# Side-chain edits in a nanobody designed against a HicA toxin

The starting design is a nanobody modelled against a HicA-family addiction module toxin from a Bacteroidales bacterium, with all three binding loops (CDR1 to CDR3) on the target. Structures and outcomes are computed rather than measured, with each edit judged by how a structure prediction model scores the interface.

Target sequence: MKFKIKINEDTSFSDIRLELENLRAAPVTEIPLNHLRKIIEFLGASEVPASGSSVRFRHHILDDHPYYHGYFQIHKIHKGGDKDQIKKNDYSRILHPTLITIIELLEK

Starting nanobody: QVQLVESGGGLVQPRGSLRLSCAASGFTGLIRSMSWYRQAPGKEREMVSTIGFITGTLNYSDSVKGRFTISRDNAKNTVYLHMNSLKPEDTAVYYCNARYYRSNPWGQGTQVTVSS

The predicted pose of the binder on its target:
Amino acid sequence: MKFKIKINEDTSFSDIRLELENLRAAPVTEIPLNHLRKIIEFLGASEVPASGSSVRFRHHILDDHPYYHGYFQIHKIHKGGDKDQIKKNDYSRILHPTLITIIELLEK
Amino acid sequence: QVQLVESGGGLVQPRGSLRLSCAASGFTGLIRSMSWYRQAPGKEREMVSTIGFITGTLNYSDSVKGRFTISRDNAKNTVYLHMNSLKPEDTAVYYCNARYYRSNPWGQGTQVTVSS
Repeated sequence: MKFKIKINEDTSFSDIRLELENLRAAPVTEIPLNHLRKIIEFLGASEVPASGSSVRFRHHILDDHPYYHGYFQIHKIHKGGDKDQIKKNDYSRILHPTLITIIELLEK
Repeated sequence: QVQLVESGGGLVQPRGSLRLSCAASGFTGLIRSMSWYRQAPGKEREMVSTIGFITGTLNYSDSVKGRFTISRDNAKNTVYLHMNSLKPEDTAVYYCNARYYRSNPWGQGTQVTVSS
């Protein structure tokens, strides 16, 4: 299954929203972590150190948000190298609404 | 907050060379691209060159192709414009511009004068 957006200097937030929905609707149980990293980095977040299976990100647009306080994280499924995955249910429940919130804040 | 500072402008003879720098500071997220524009007296500001920060794509206006080179130093968050074979027509104030989320900040400009 291929849900690979080609991100470049002209990629719009509408393009990103469509990709995020395609990932939520996909008939899969896991999503490649590196694919999500590309989207997260495009939105302006930086990955920061975390322990164990946690993957943690910093975004300054979230600094004053009452729940995020500038950070968000998700647990990965360790596969080794560049093959780590995120559970689709965790993407849908945690990461998808977080990234939509970031886009809404960036559009203001 | 975010700031772009140009430097390297000056007076140069025709067929000479000059290097402009644009130092970016205060950017806490992704810069999509940085560009050089120029404005000569009595003319509209025009694009000179652009460097994409995502793909690395370079663009040049037809008037400067083959004479100017844009580059970046990721370690210093700095973009350069190497100008060769300068002509009197290149005389202008040169401005740095960035595409950064919904913001397109500009520098203050640096004067380039090509005189006989």

Numbering is sequential along each chain and follows no antibody scheme. In CDR1, Thr28 rests on target His60, while Leu30 and Arg32 lie against target Phe42. In CDR2, Phe53, Ile54 and Thr55 make backbone hydrogen bonds to Glu9 in a target loop. In CDR3, Arg99 forms a salt bridge with target Asp10, and Tyr101 and Arg102 reach target Leu106 and Glu107, respectively.

Each mutant is built on and compared with the baseline, the best design so far. Edited residues are always the binder's.

## 1. Position 52

Threonine in place of Gly52 scores far below the baseline. Glycine only grazes target Glu9, and the mutant has no reliable pose. A branched side chain may crowd the neighbouring backbone hydrogen bonds or distort CDR2.

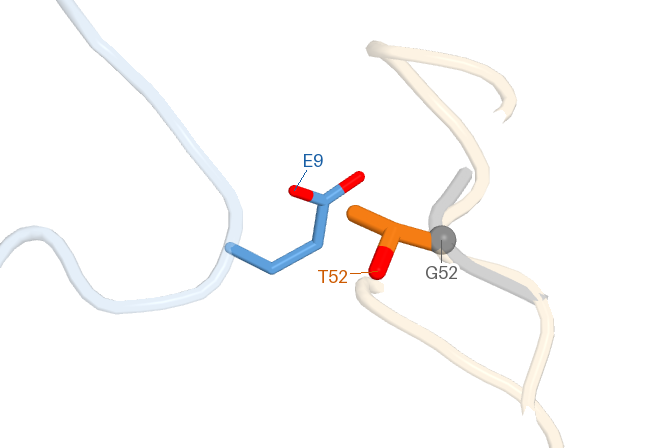
Threonine in place of Gly52 near target Glu9, laid onto the baseline pose, with the old residue gray, the new one orange and the target blue. Here and below, any dashes link polar atoms that lie close in one sampled model; the text counts only contacts that most of the models share.

## 2. Positions 52, 55 and 102

Tryptophan in place of Gly52, with serines in place of Thr55 and Arg102, gives a large predicted loss. The model cannot place this mutant with confidence. Bulk at 52 is a plausible cause, although the serines also shorten side chains that contacted target Asn8, Glu9 and Glu107.

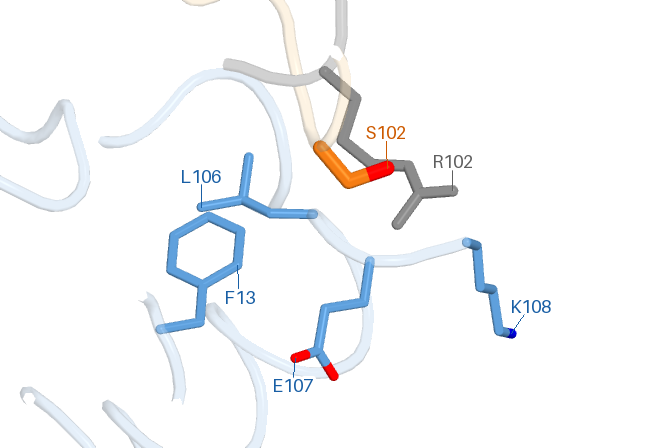
Serine in place of Arg102, with target Phe13 and Leu106 to Lys108.

## 3. Position 101

With threonine in place of Tyr101, computed binding goes up, and this mutant becomes the baseline. Tyrosine lay against target Leu43, Gly44 and Leu106 and hydrogen-bonded to the Leu43 backbone, whereas threonine merely brushes Leu106. CDR1 adjusts: Leu30 gains target Phe13 and Arg32 bonds to the Glu9 backbone, while contacts from Thr28 to His60 and Arg32 to Phe42 disappear. The smaller residue may let the loops settle differently.

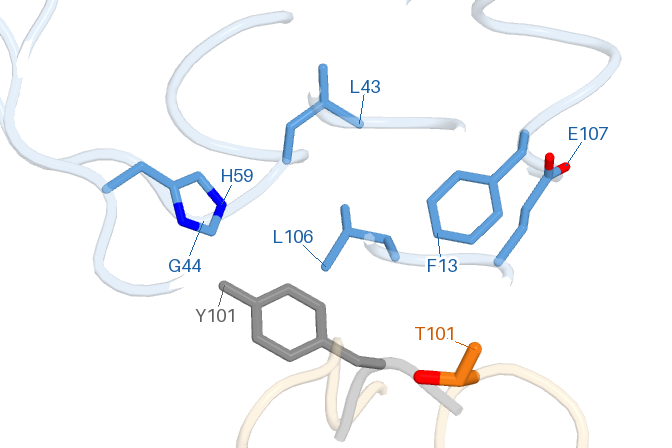
Threonine in place of Tyr101, with target residues including Leu43, Gly44 and Leu106.

## 4. Position 55

Asparagine in place of Thr55 is far inferior by the score. It keeps the backbone bond to target Glu9 and adds a bond to the Ile7 backbone, but loses threonine's side-chain bond and packing with Glu9. A short hydroxyl-bearing side chain appears to suit this carboxylate better than an amide.

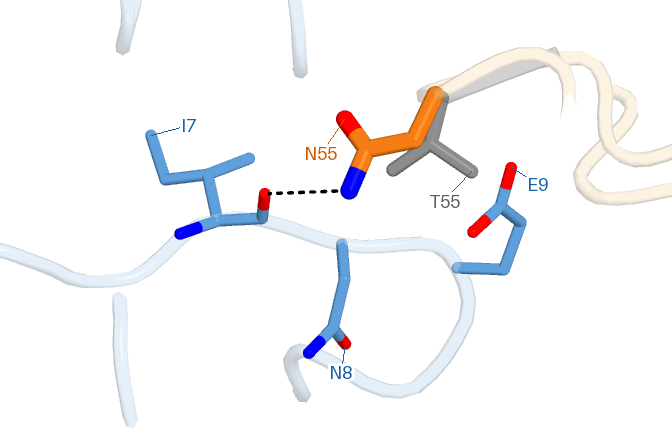
Asparagine in place of Thr55, with target Ile7, Asn8 and Glu9.

## 5. Positions 28, 30 and 99

Predicted affinity is lower with isoleucine in place of Thr28, proline in place of Leu30 and tyrosine in place of Arg99. Ile28 gains packing on target His60 and Ile61, and Pro30 trades Phe13 for Leu43 and Gly44. Uncharged Tyr99 gives up the salt bridge to target Asp10 and the bond to the Glu9 backbone, a likely cost that this mutant does not isolate.

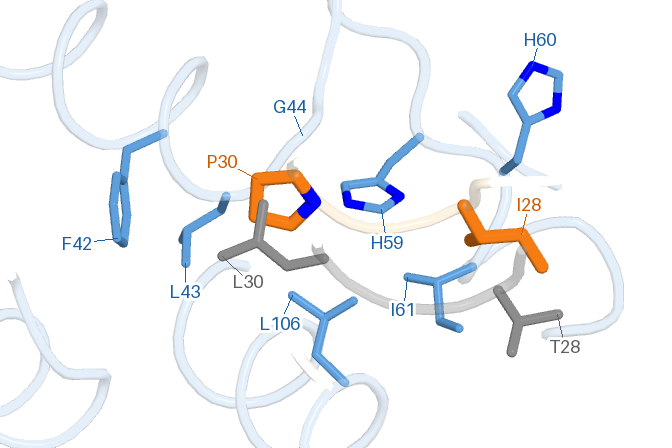
Proline in place of Leu30 and isoleucine in place of Thr28, with target residues including Phe42, His60 and Ile61.

## 6. Positions 29, 101 and 102

Serine in place of Gly29, valine in place of Thr101 and lysine in place of Arg102 bring a predicted gain, and all three carry forward. Ser29 hydrogen-bonds to the backbone of target Gly44, and nonpolar Val101 meets Phe13. Lys102 lies against target Glu107 without arginine's backbone bond. Binder Phe27 now reaches target His60, and Leu30 moves from Phe13 and Phe42 to Gly44 and Leu106. This mutant alone cannot apportion the credit.

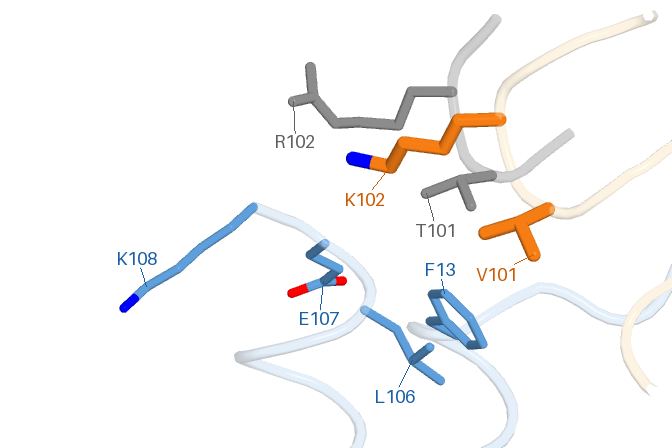
Lysine in place of Arg102 and valine in place of Thr101, with target Phe13 and Leu106 to Lys108.

## 7. Position 29

With glycine in place of Ser29, computed binding drops sharply. The bond to target Gly44 vanishes, Phe27 leaves His60, and Leu30 returns to Phe42. This single reversal shows that serine matters in this baseline, probably because its hydroxyl holds CDR1 in position.

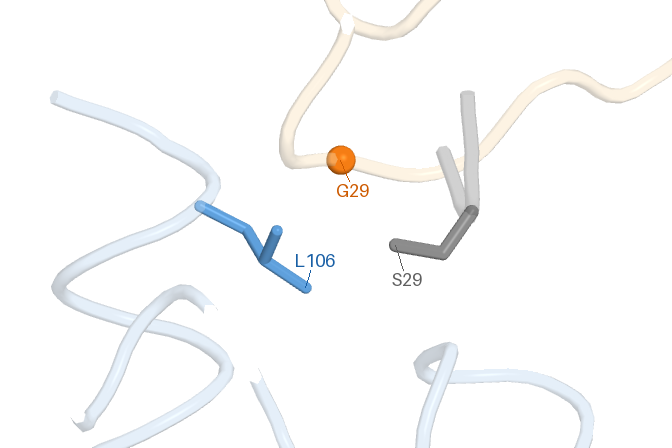
Glycine in place of Ser29 near target Leu106, with the old binder laid onto the new pose.

## 8. Positions 27, 33 and 54

Tyrosine in place of Phe27, arginine in place of Ser33 and methionine in place of Ile54 score far below the baseline. Tyr27 keeps target His60, Arg33 adds a salt bridge to Asp10, and Met54 adds Phe42. However, Ser29 loses its packing on target Gly44, as does Thr55 on Asn8. The longer side chains may disturb the fit.

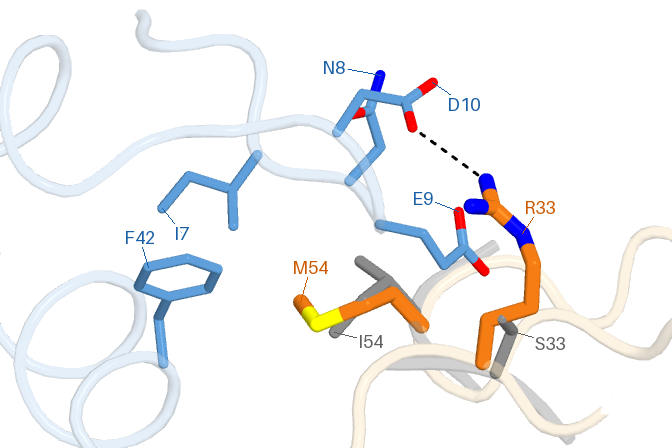
Methionine in place of Ile54 and arginine in place of Ser33, with target Ile7 to Asp10 and Phe42.

## 9. Positions 52, 55 and 99

Alanine in place of Gly52, valine in place of Thr55 and glutamine in place of Arg99 produce a large predicted loss. Ala52 presses on target Glu9, Val55 lacks the hydroxyl that bonded to it, and Gln99 cannot form the salt bridge to Asp10. Any of these could contribute, since the acidic loop loses two polar interactions and gains a methyl neighbour.

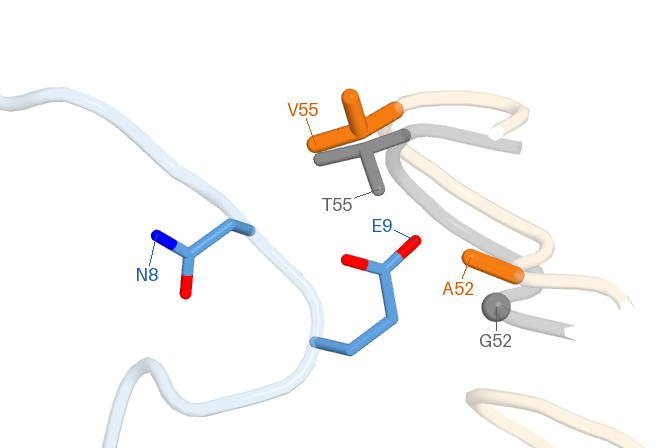
Valine in place of Thr55 and alanine in place of Gly52, with target Asn8 and Glu9.

## 10. Position 27

Tyrosine in place of Phe27 scores level with the baseline, and phenylalanine stays. The ring still rests on target His60, and a new hydrogen bond and packing with His59 bring no clear benefit. This points to the other two edits as the source of the loss in mutant 8.

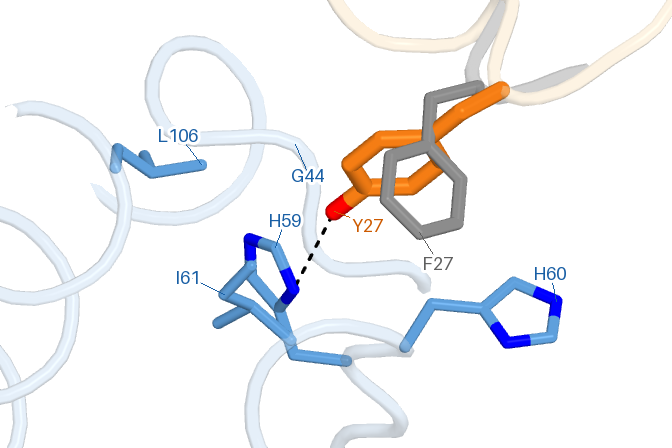
Tyrosine in place of Phe27, with target residues including His59 and His60.

## 11. Position 54

Leucine in place of Ile54 lowers predicted affinity. It retains target Asn8 and Glu9 but exchanges Ile7 for Phe42. The two side chains are equally large, so isoleucine's branching near the backbone probably fits this spot better.

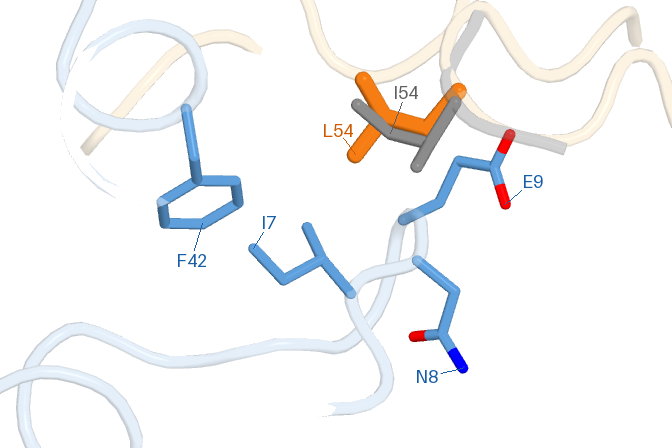
Leucine in place of Ile54, with target Ile7 to Glu9 and Phe42.

## 12. Position 54

Asparagine in place of Ile54 scores far below the baseline. No dependable pose emerges. A polar amide is presumably a poor substitute for the hydrocarbon that covered target Ile7.

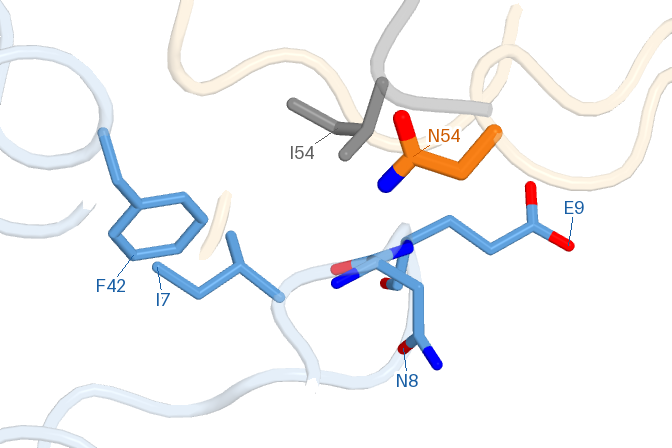
Asparagine in place of Ile54, with target Ile7 to Glu9 and Phe42.

## 13. Positions 27, 32 and 52

Computed binding falls steeply with leucines in place of Phe27 and Arg32 and arginine in place of Gly52. The pose is too uncertain to interpret. The edits remove the ring on target His60 and the side chain bonded to the Phe42 backbone, and again enlarge position 52, so no single cause stands out.

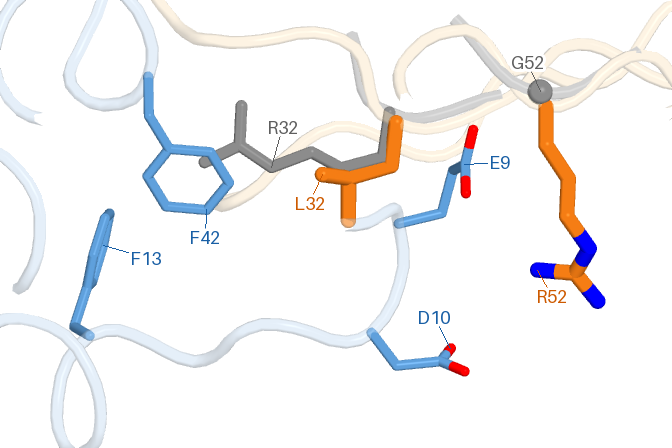
Leucine in place of Arg32 and arginine in place of Gly52, laid onto the baseline pose, with target Glu9, Asp10, Phe13 and Phe42.

## 14. Position 53

Tryptophan in place of Phe53 is inferior by the score. Both residues bond to target Glu9 through their backbone, and neighbouring Ile54 gains Phe42. The contacts do not explain the loss.

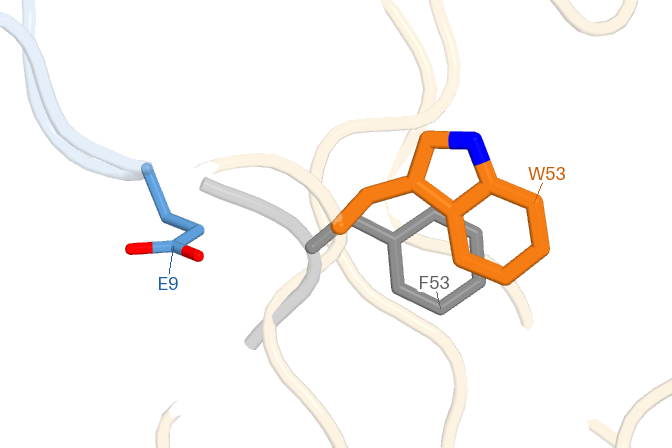
Tryptophan in place of Phe53, with target Glu9.

## 15. Position 101

Tyrosine in place of Val101 scores above the baseline and replaces it. The larger ring spans target Phe13 and Leu106, although binder Lys102 loses its packing on Glu107. In the starting design, where threonine was preferred, tyrosine faced target Leu43 and Gly44. With Ser29 and Leu30 now at Gly44, it appears to find a better hydrophobic seat.

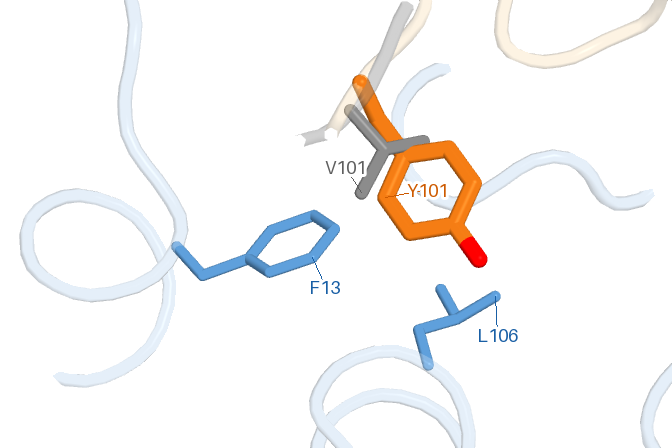
Tyrosine in place of Val101, with target Phe13 and Leu106.

## 16. Positions 54, 55 and 102

Leucine in place of Ile54, serine in place of Thr55 and arginine in place of Lys102 give a predicted loss. Leu54 again gives up target Ile7, and Ser55 keeps its hydrogen bonds to Glu9 but loses packing on Asn8 and Glu9. Arg102 adds bonds to the target backbone from Leu106 to Lys108, which evidently do not offset the other changes.

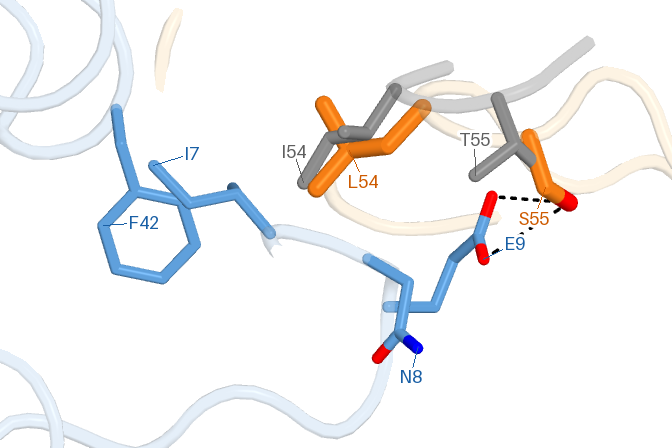
Leucine in place of Ile54 and serine in place of Thr55, with target Ile7 to Glu9 and Phe42.

## The final design and what the target favors

Mutant 15 is the best design, with a confidently modelled interface and a score far above the start. It differs only by serine in place of Gly29 and lysine in place of Arg102.

Final nanobody: QVQLVESGGGLVQPRGSLRLSCAASGFTSLIRSMSWYRQAPGKEREMVSTIGFITGTLNYSDSVKGRFTISRDNAKNTVYLHMNSLKPEDTAVYYCNARYYKSNPWGQGTQVTVSS

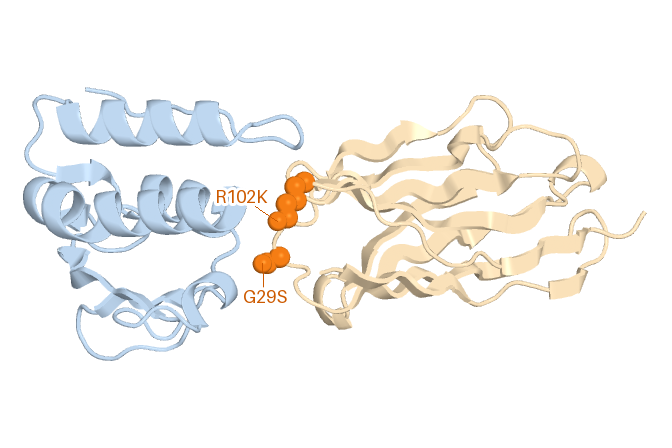
The final complex, with the target pale blue, the binder pale orange and side chains that differ from the start as orange spheres.

At the target loop from Ile7 to Asp10, the predictions favor glycine at binder position 52, phenylalanine at 53, isoleucine at 54 against Ile7, and threonine at 55 bonded to Glu9. Arg99 supplies a positive charge for Asp10, although it is never tested alone.

Elsewhere, they favor serine at 29 for the backbone of target Gly44 and either phenylalanine or tyrosine at 27 against His60. With Ser29 present, tyrosine at 101 suits target Phe13 and Leu106. Leu30 and Arg32 complete the interface around target Phe42 to Gly44, and the benefit of Lys102 remains unresolved.

The predictions argue against added bulk at 52 or 53, amides at 54 or 55, and glycine at 29. Extra hydrogen bonds or salt bridges bring no dependable predicted gain when existing contacts are lost with them.